The target is a Peptidase A2 domain-containing protein from Sphingomonas. Its binding site comprises an exposed beta strand rich in methionine, phenylalanine and glycine, together with surrounding segments that carry both hydrophobic and charged side chains. The binder is a 71-residue minibinder.

Target sequence: MMRRFAWLLLATLTAAAPPPTERVIAPDGLVPVTINGVTRTVRIDPGATAMPIITTEFAKASSMKPGMFGFMMGFGPNVRISGGTALARVAFGGGNPAKRRIGFTEKPFASGIAGVFGPGSLPDPIVHFRLRDSVAGERTTVFPMVDQGDLFGGWAERFAIIMVEGQPMRVRFDPHHPRTLANAGAAVRLARAYGGTLSGSTSPAEIAFGVERPIRAMTLATPLTVGPLSIATLGVRTVDHGNTDTIADADQHADPNEVVVTGKGKHDIKRDRLSIGADQLNRCSSIVFDKPARQIRLSCR

Starting binder sequence: MKVEYLPGGKIVITTSSEDEIEKFEDDAIENADEEDLDDEIYLARKLNDEVTLYLGVDPDGKKVAYLVKND

The predicted pose of the binder on its target:
């Protein structure tokens, strides 16, 4: 009797272990998430800059009820997605639950994924995204991190900061997106600073949730340095958050029957964004979000 | 709750509770305007057939609200 009770007491006393200071996310970002006793696989994604979003299937299975507010996410002029929201207690990989506002939508997710959550959604103070095994000679660069704040328990967006001609620019590391993209406002500043030239035709690129936006390629005469990364080419979302009228265009459409479309969106320099995709991050082993230090650390060859 | 109505359908709301914003609905139609809210994520509540309330965070981290005429 006493020996069995002593075993149970010893098991319960192990709950006094030190709190975790760092969570490591596997290369595919996949984590089991539990809401109201229902578990589904989500991606924890350093590139997820919005409120956590799940499938309506996961929301229904976990008996979530839409609250007073839904959500709307803009991608460009008149291009939007929407859905419901609810507050929920969310357990990440068997950890202690955290209260989060969760959006849910019928829009498509990557195969086998029931949601996308950013590093700010995790309760852990340090979130380490392990993209691949490290190699000898890697360099680690520390960036200042911006926290865009919380809107009624829902927001957890985090950006790195770089300086372009003495002004900050927000950088998102998006290892699960194939392309490095700048919005129009960011592209104008990069083109001025680094000798950017647009070329080629407009083509669609998927941004998130099946939403496509028009892009054109831009080449920089002087590569942009982002820590250990040297970026000489990127895609430009030519009609999203400003316009590209002031960027040199190698393919000035000389055909008189062809119409060149440019964006007419408002420009706020504080909303300029560079999203660095897998095309640049494939040489990197890790991205670390250090919330107390307000830093993002990038390790690359 | 204090409410300031600004040009363009913008509202400055001084509250810590989204429940207080529900009390706002009776003034919504009279004070709504057209606004393009692209490039951000917002909490959204359709107040009636004519007006949607959007809640967001501006680039400086301030909580902001907009009354926007439905398309």
């Amino acid at each position: 009797m006493m020996r069995r009770f002593a075993w149970l007491l010893l098991a319960t006393l192990t709950a006094a272990a030190p709190p975790p200071t760092e969570r490591v996310i596997a290369p595919d970002g996949l984590v089991p998430v539990t809401i109201n006793g229902v578990t589904r696989t989500v991606r924890i994604d350093p590139g997820a800059t919005a409120m956590p979003i799940i499938t309506t299937e996961f929301a229904k299975a976990s008996s979530m009820k839409p609250g007073m507010f839904g959500f709307m996410m803009g991608f460009g002029p008149n291009v939007r997605i929407s859905g419901g929201t609810a507050l929920a207690r969310v357990a990440f990989g068997g950890g202690n639950p955290a209260k989060r506002r969760i959006g849910f939508t019928e829009k498509p997710f990557a195969s086998g994924i029931a949601g996308v959550f950013g590093p700010g959604s995790l309760p852990d103070p340090i979130v380490h995204f392990r993209l691949r095994d490290s190699v000898a000679g890697e360099r680690t660069t520390v960036f200042p991190m911006v926290d865009q704040g919380d809107l009624f328990g829902g927001w957890a967006e985090r950006f790195a900061i770089i300086m372009v001609e003495g002004q900050p620019m927000r950088v998102r590391f998006d290892p699960h997106h194939p392309r490095t993209l700048a919005n129009a406002g960011a592209a104008v500043r990069l083109a001025r600073a680094y000798g950017g030239t647009l070329s080629g035709s407009t083509s669609p690129a998927e941004i998130a949730f099946g939403v496509e936006r028009p892009i054109r390629a831009m080449t920089l005469a002087t590569p942009l340095t982002v820590g250990p990364l040297s970026i000489a080419t990127l895609g430009v979302r030519t009609v999203d958050h400003g316009n590209t009228d002031t960027i040199a265009d190698a393919d000035q459409h000389a055909d008189p029957n062809e119409v060149v479309v440019t964006g007419k969106g408002k420009h706020d320099i504080k909303r300029d964004r560079l999203s660095i995709g897998a095309d640049q991050l494939n040489r990197c082993s890790s991205i670390v979000f250090d919330k107390p230090a307000r830093q993002i650390r990038l390790s690359c060859r | 709750m204090k409410v300031e109505y600004l040009p363009g359908g913008k509202i400055v709301i001084t509250t810590s509770s989204e429940d207080e914003i529900e009390k706002f609905e009776d003034d919504a139609i009279e004070n709504a305007d057209e606004e393009d809210l692209d490039d951000e994520i917002y909490l959204a509540r359709k107040l009636n057939d004519e007006v949607t309330l959007y809640l967001g965070v501006d680039p400086d981290g301030k909580k902001v609200a907009y009354l926007v005429k439905n398309d």

All structures and binding effects described here come from computation, not measurement. In the starting model, the binder strand from Glu40 to Arg45 pairs with the target strand through backbone hydrogen bonds to Gly70, Met72 and Gly74. Each mutant is built on and compared with the template, meaning the best design so far, which is initially the starting binder.

In silico, mutating binder Pro59 to Glu should lower affinity for the target. This loop proline rests against target Lys270 and Arg271, and its backbone hydrogen-bonds to Arg170. Glutamate might seem suited to such basic neighbors, but the mutant has no reliable binding mode. The rigid proline ring probably holds the loop in a useful shape, and it is retained.

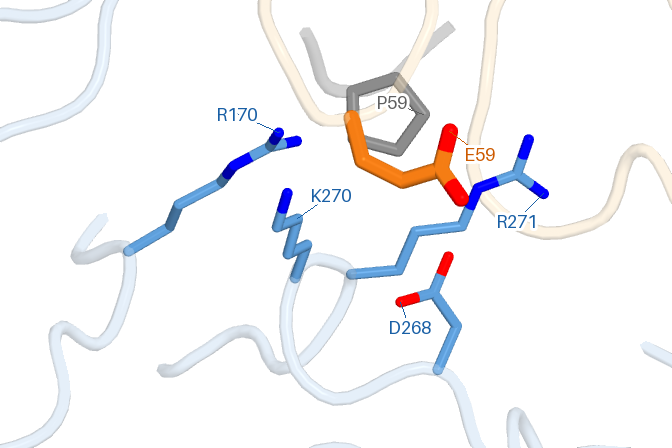
Binder Pro59 to Glu, with the old side chain in gray, the new one in orange, and target Arg170, Asp268, Lys270 and Arg271 in blue. Dashes in these pictures mark polar contacts in a single prediction; the text goes by what most predictions agree on, which may be fewer bonds.

The next mutation is Arg45 to Pro, and the result is predicted to bind more loosely than the template. Arg45 sits in the binder's pairing strand and lies against target Met68 and Phe69. The mutant cannot be placed with confidence. Proline lacks both a long side chain and a backbone NH, so it plausibly removes that packing and distorts the strand. Arg45 stays.

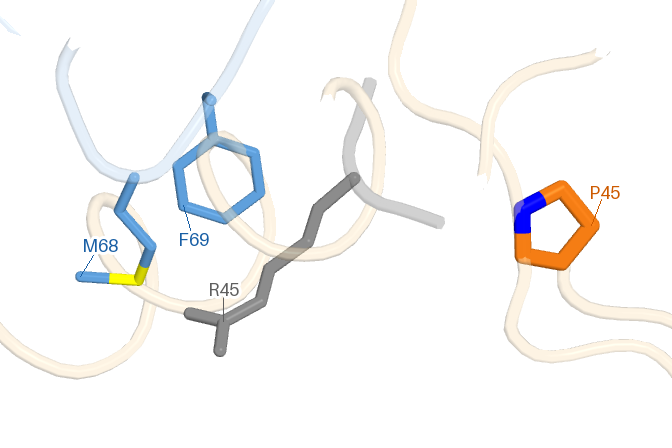
Arg45 to Pro, overlaid on the template's pose, with target Met68 and Phe69.

With Leu43 changed to Glu, modelled binding is worse. Leu43 projects from the same strand into a largely hydrophobic patch formed by target Phe69, Arg101, Leu151, Phe152 and Trp155. No well-defined complex emerges with glutamate, likely because burying a carboxylate costs more than the nearby arginine can repay. The template is unchanged.

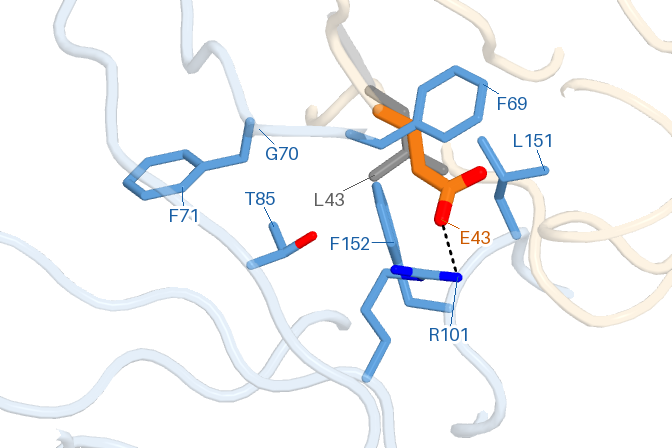
Leu43 to Glu, with target residues including Phe69, Phe71, Arg101, Leu151 and Phe152.

The mutant combining Glu34 to Ile, Glu35 to Asp and Asp38 to Tyr is predicted to perform far better than the template. These positions lie in the binder loop preceding the pairing strand. Glu34 has no stable contact, whereas Ile34 packs against target Met72 and Arg80. Glu35 forms a salt bridge with target Lys266; Asp35 instead pairs with Arg80, touches Pro77 and Asn78, and hydrogen-bonds to the Asn78 backbone. Asp38 meets only target Gly76, while Tyr38 spreads across Gly74, Phe75, Gly76, Asp240 and His241 and hydrogen-bonds to the His241 backbone. Glycines leave the backbone exposed, which may suit a flat aromatic ring.

The binder also shifts, bringing its Met1 onto target Met68 and Phe69 and its Glu20 onto target Leu87. The salt bridge from binder Glu18 to target Arg101 is lost, as is some packing by binder Tyr42 and Leu43. The gain cannot be assigned to any single mutation, and all three are carried forward in the new template.

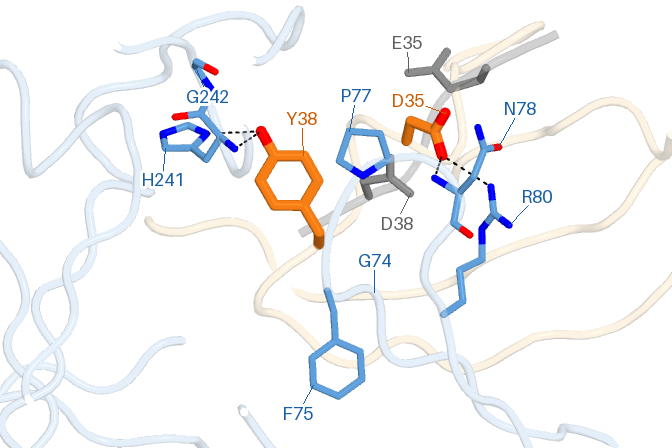
Asp38 to Tyr and Glu35 to Asp, with target residues including Gly74, Phe75, Pro77, Asn78, Arg80 and His241.

The mutant with Met1 to Tyr, Ile41 to Trp and Asp58 to Glu behaves as a weaker binder in the model. Tyr1 gives up the methionine's contacts with target Met68 and Phe69. Ile41, in the pairing strand, fits against target Met51, Phe71 and Met73; tryptophan loses Met51 but adds Ala50, Ile53, Trp155 and Phe209. Glu58 turns a marginal contact with target Arg271 into a salt bridge. Meanwhile, binder Ile34 and Asp35 lose part of their hold on the target. The bulky tryptophan may displace that loop, although its effect is not isolated. None of these mutations is kept.

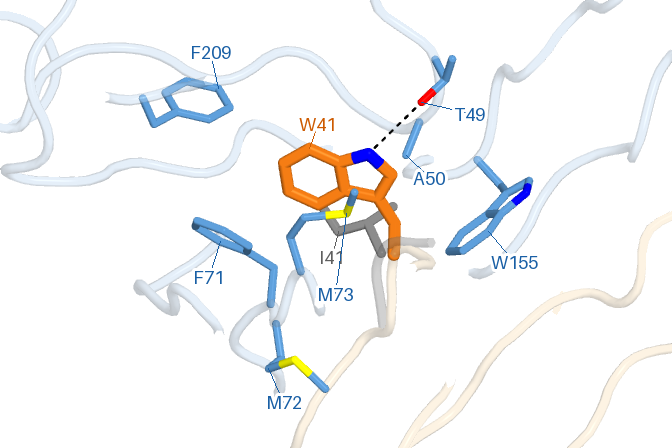
Ile41 to Trp, with target residues including Ala50, Phe71, Met73, Trp155 and Phe209.

Phe24 to His appears to impair predicted binding severely. Neither residue at this binder strand position touches the target consistently, so direct contacts do not explain the result. Binder Met1 and Glu20 leave the target, while Glu18 and Leu53 gain contacts. One possibility is that phenylalanine supports the binder's hydrophobic core in a way the more polar histidine cannot. Phe24 is retained.

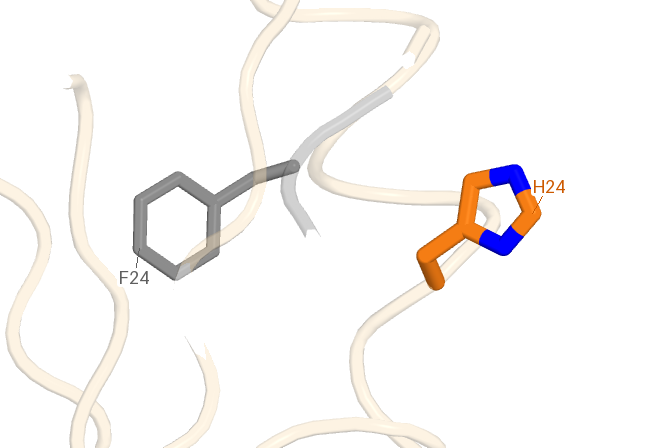
Phe24 to His, with the template overlaid on the mutant's pose and no target residue near enough to be drawn.

In silico, Asp35 to Gln should lower affinity sharply. The template's aspartate engages target Pro77, Asn78 and Arg80, whereas the glutamine mutant finds no dependable orientation. Glutamine is both longer and neutral, so either its size or the missing charge near Arg80 could be responsible. The template keeps Asp35.

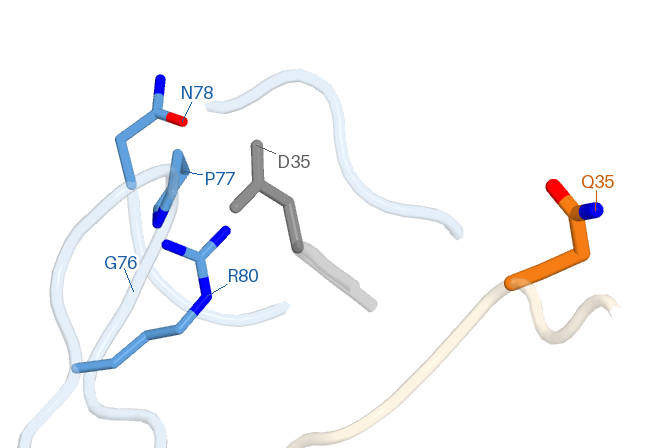
Asp35 to Gln, overlaid on the template's pose, with target Gly76, Pro77, Asn78 and Arg80.

Glu40 to Gln is evaluated next, and the mutant is expected to bind far more loosely than the template. From the pairing strand, Glu40 hydrogen-bonds to target Gln148 and lies along Arg271, forming a salt bridge with it. Glutamine preserves the shape and can still hydrogen-bond, yet the model no longer settles on a complex. This points to the negative charge as the important feature, and Glu40 stays.

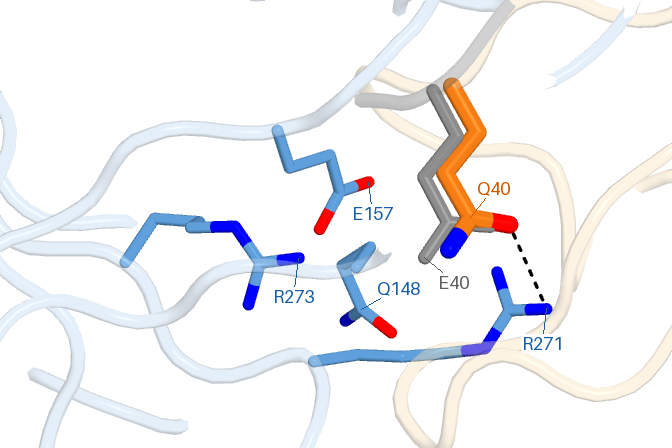
Glu40 to Gln, with target Gln148, Glu157, Arg271 and Arg273.

Under the combination of Glu18 to Gly, Ile34 to Val and Leu55 to Tyr, computed binding is far worse. Glu18 only grazes target Leu87, and glycine makes no lasting contact. The shorter Val34 keeps target Arg80 but loses Met72. On the strand after the pairing strand, Leu55 contacts target Phe69, whereas Tyr55 turns to Leu151 and Phe152. Binder Glu40 also stops packing against target Arg271. A more flexible loop, reduced packing or a poorly accommodated tyrosine could each contribute, and the set is discarded.

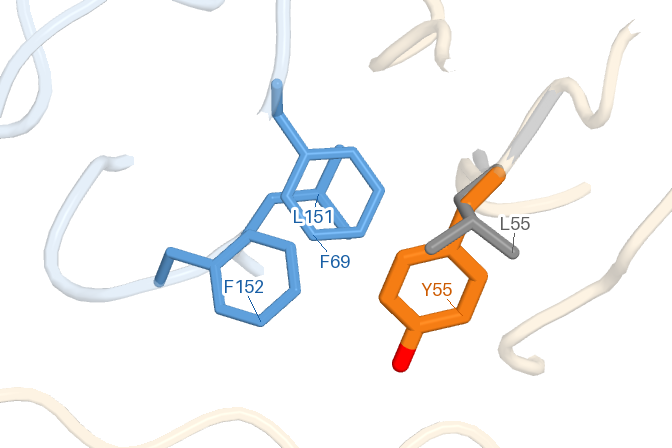
Leu55 to Tyr, with target Phe69, Leu151 and Phe152.

Against the target, the mutant carrying Asp35 to Glu, Glu40 to Asp and Ala44 to Thr is predicted to perform worse than the template. Glu35 leaves target Pro77, Asn78 and Arg80 and merely brushes Lys266. Asp40 keeps the Arg271 salt bridge and gains a backbone hydrogen bond with target Gly74, but loses the Gln148 bond and the Arg271 packing. Thr44 preserves alanine's contacts with target Gly70 and Phe71 and adds Met72. Binder Met1 and Glu20 disengage. This mutant alone cannot separate the effects, and the template stands.

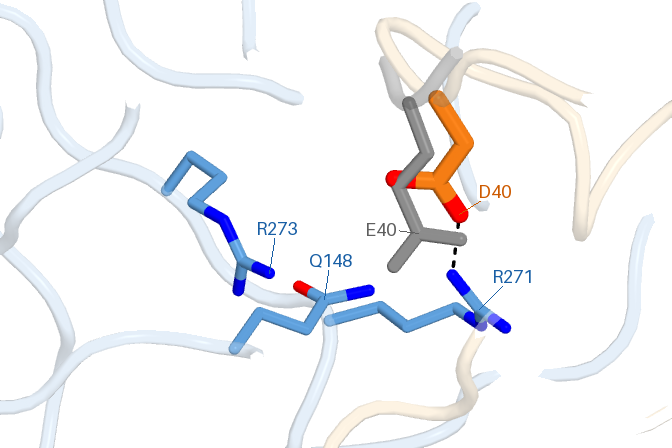
Glu40 to Asp within the triple mutant, with target Gln148, Arg271 and Arg273.

The Lys63 to Trp mutant behaves as a much poorer binder in the model. Lys63, on the binder's last strand, has only a glancing contact with target Asp150. Tryptophan reaches target Leu151 and Phe152, but binder Met1 and Glu20 lose their contacts. The large ring may gain its local packing by tilting the binder away from other parts of the site. It is not adopted.

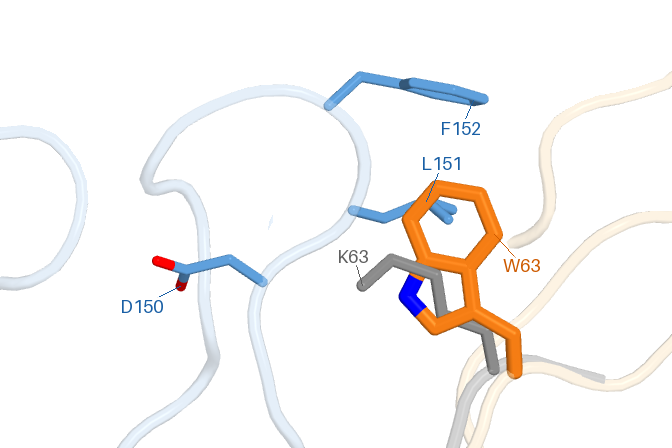
Lys63 to Trp, with target Asp150, Leu151 and Phe152.

Glu40 to Asp on its own appears to have essentially no effect on predicted binding. Aspartate no longer packs along target Arg271 but retains the salt bridge and the Gln148 hydrogen bond, and its backbone pairs with Gly74. Elsewhere, binder Tyr42 gains packing while Met1 and Tyr38 lose some. Together with the glutamine mutant, this suggests that charge matters more than length here. The template keeps Glu40.

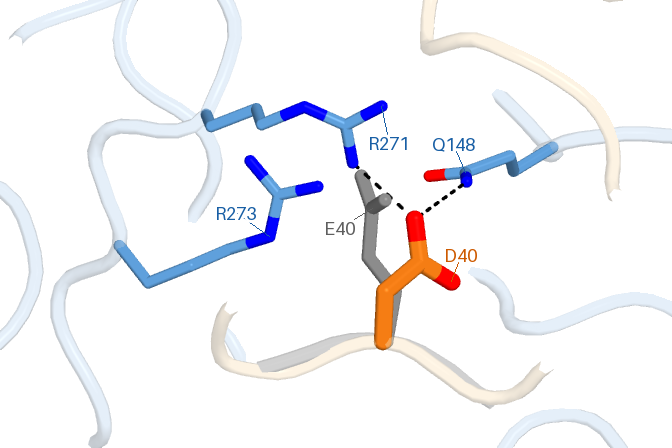
Glu40 to Asp alone, with target Gln148, Arg271 and Arg273.

In silico, Asp35 to Glu alone should leave affinity about the same. Glutamate still touches target Asn78 and hydrogen-bonds to its backbone, but lacks the Pro77 contact and the Arg80 salt bridge. Because either acid serves and glutamine does not, a carboxylate seems to matter more than that particular bridge. The earlier triple mutant containing both acid swaps therefore probably suffers from Thr44 or from the combination. Asp35 remains.

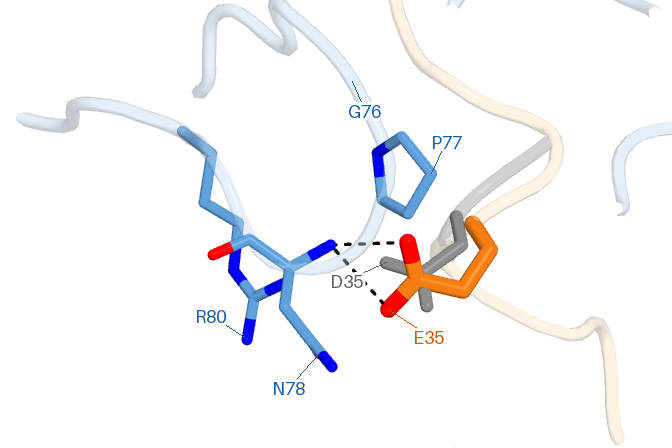
Asp35 to Glu, with target Gly76, Pro77, Asn78 and Arg80.

The next mutation is Asp26 to Gly, and the result is predicted to bind more tightly than the template. Position 26 shares a binder strand with Phe24 and has no persistent target contact before or after. However, binder Phe24 and Leu43 both gain packing against target Leu151. Removing the aspartate may let the strand adjust and bring these hydrophobic side chains closer. This mutant becomes the template.

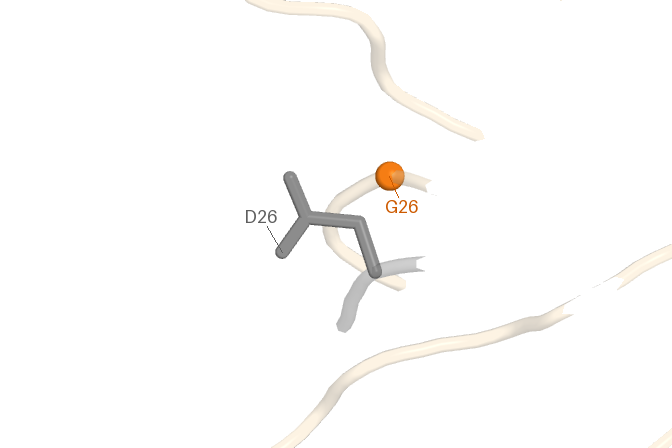
Asp26 to Gly, with no target residue near enough to be drawn.

With Leu43 to Ser, Ala44 to Met and Tyr54 to Met together, modelled binding is far worse. In the template, Leu43 contacts target Phe69, Arg101, Leu151 and Phe152, Ala44 pairs with the Gly70 backbone, and Tyr54 lies against Met72. The mutant yields no trustworthy bound structure. A small polar serine would leave the hydrophobic patch unfilled, consistent with the glutamate result at position 43, but either methionine may also contribute. The mutations are dropped.

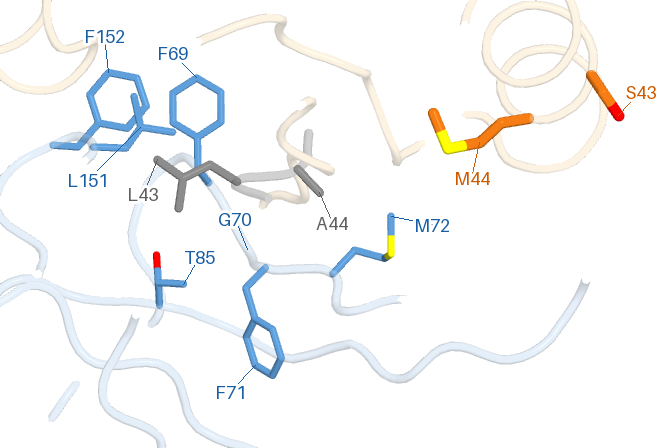
Leu43 to Ser and Ala44 to Met, overlaid on the template's pose, with target residues including Phe69, Gly70, Met72, Leu151 and Phe152.

The best design overall carries Asp26 to Gly, Glu34 to Ile, Glu35 to Asp and Asp38 to Tyr. It is predicted to bind far better than the starting binder, and its interface is modelled with confidence.

Final binder sequence: MKVEYLPGGKIVITTSSEDEIEKFEGDAIENADIDDLYDEIYLARKLNDEVTLYLGVDPDGKKVAYLVKND

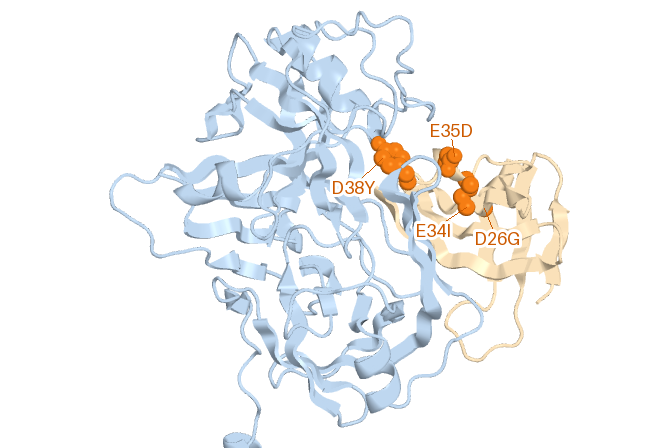
The whole final complex, with the target in pale blue, the binder in pale orange, and side chains that differ from the start as orange spheres.

For this target, the predictions favor a binder strand that pairs with target Gly70, Met72 and Gly74 and presents medium-sized hydrophobic side chains: Ile41 toward target Met51, Phe71 and Met73, and Leu43 toward Phe69, Leu151 and Phe152. They favor an acid of either length at binder position 35, near target Asn78, and at position 40, opposite target Arg271. Binder Ile34 and Tyr38, favored as a set with Asp35, extend the packing, while Phe24, Gly26 and Pro59 appear to support the binding geometry. The predictions argue against neutralizing either acid, making position 24 or 43 polar, placing proline at 45 or exchanging Pro59 for glutamate. Mutants with large aromatics at 41, 55 or 63 also fare worse despite new local contacts, although only position 63 is tested alone.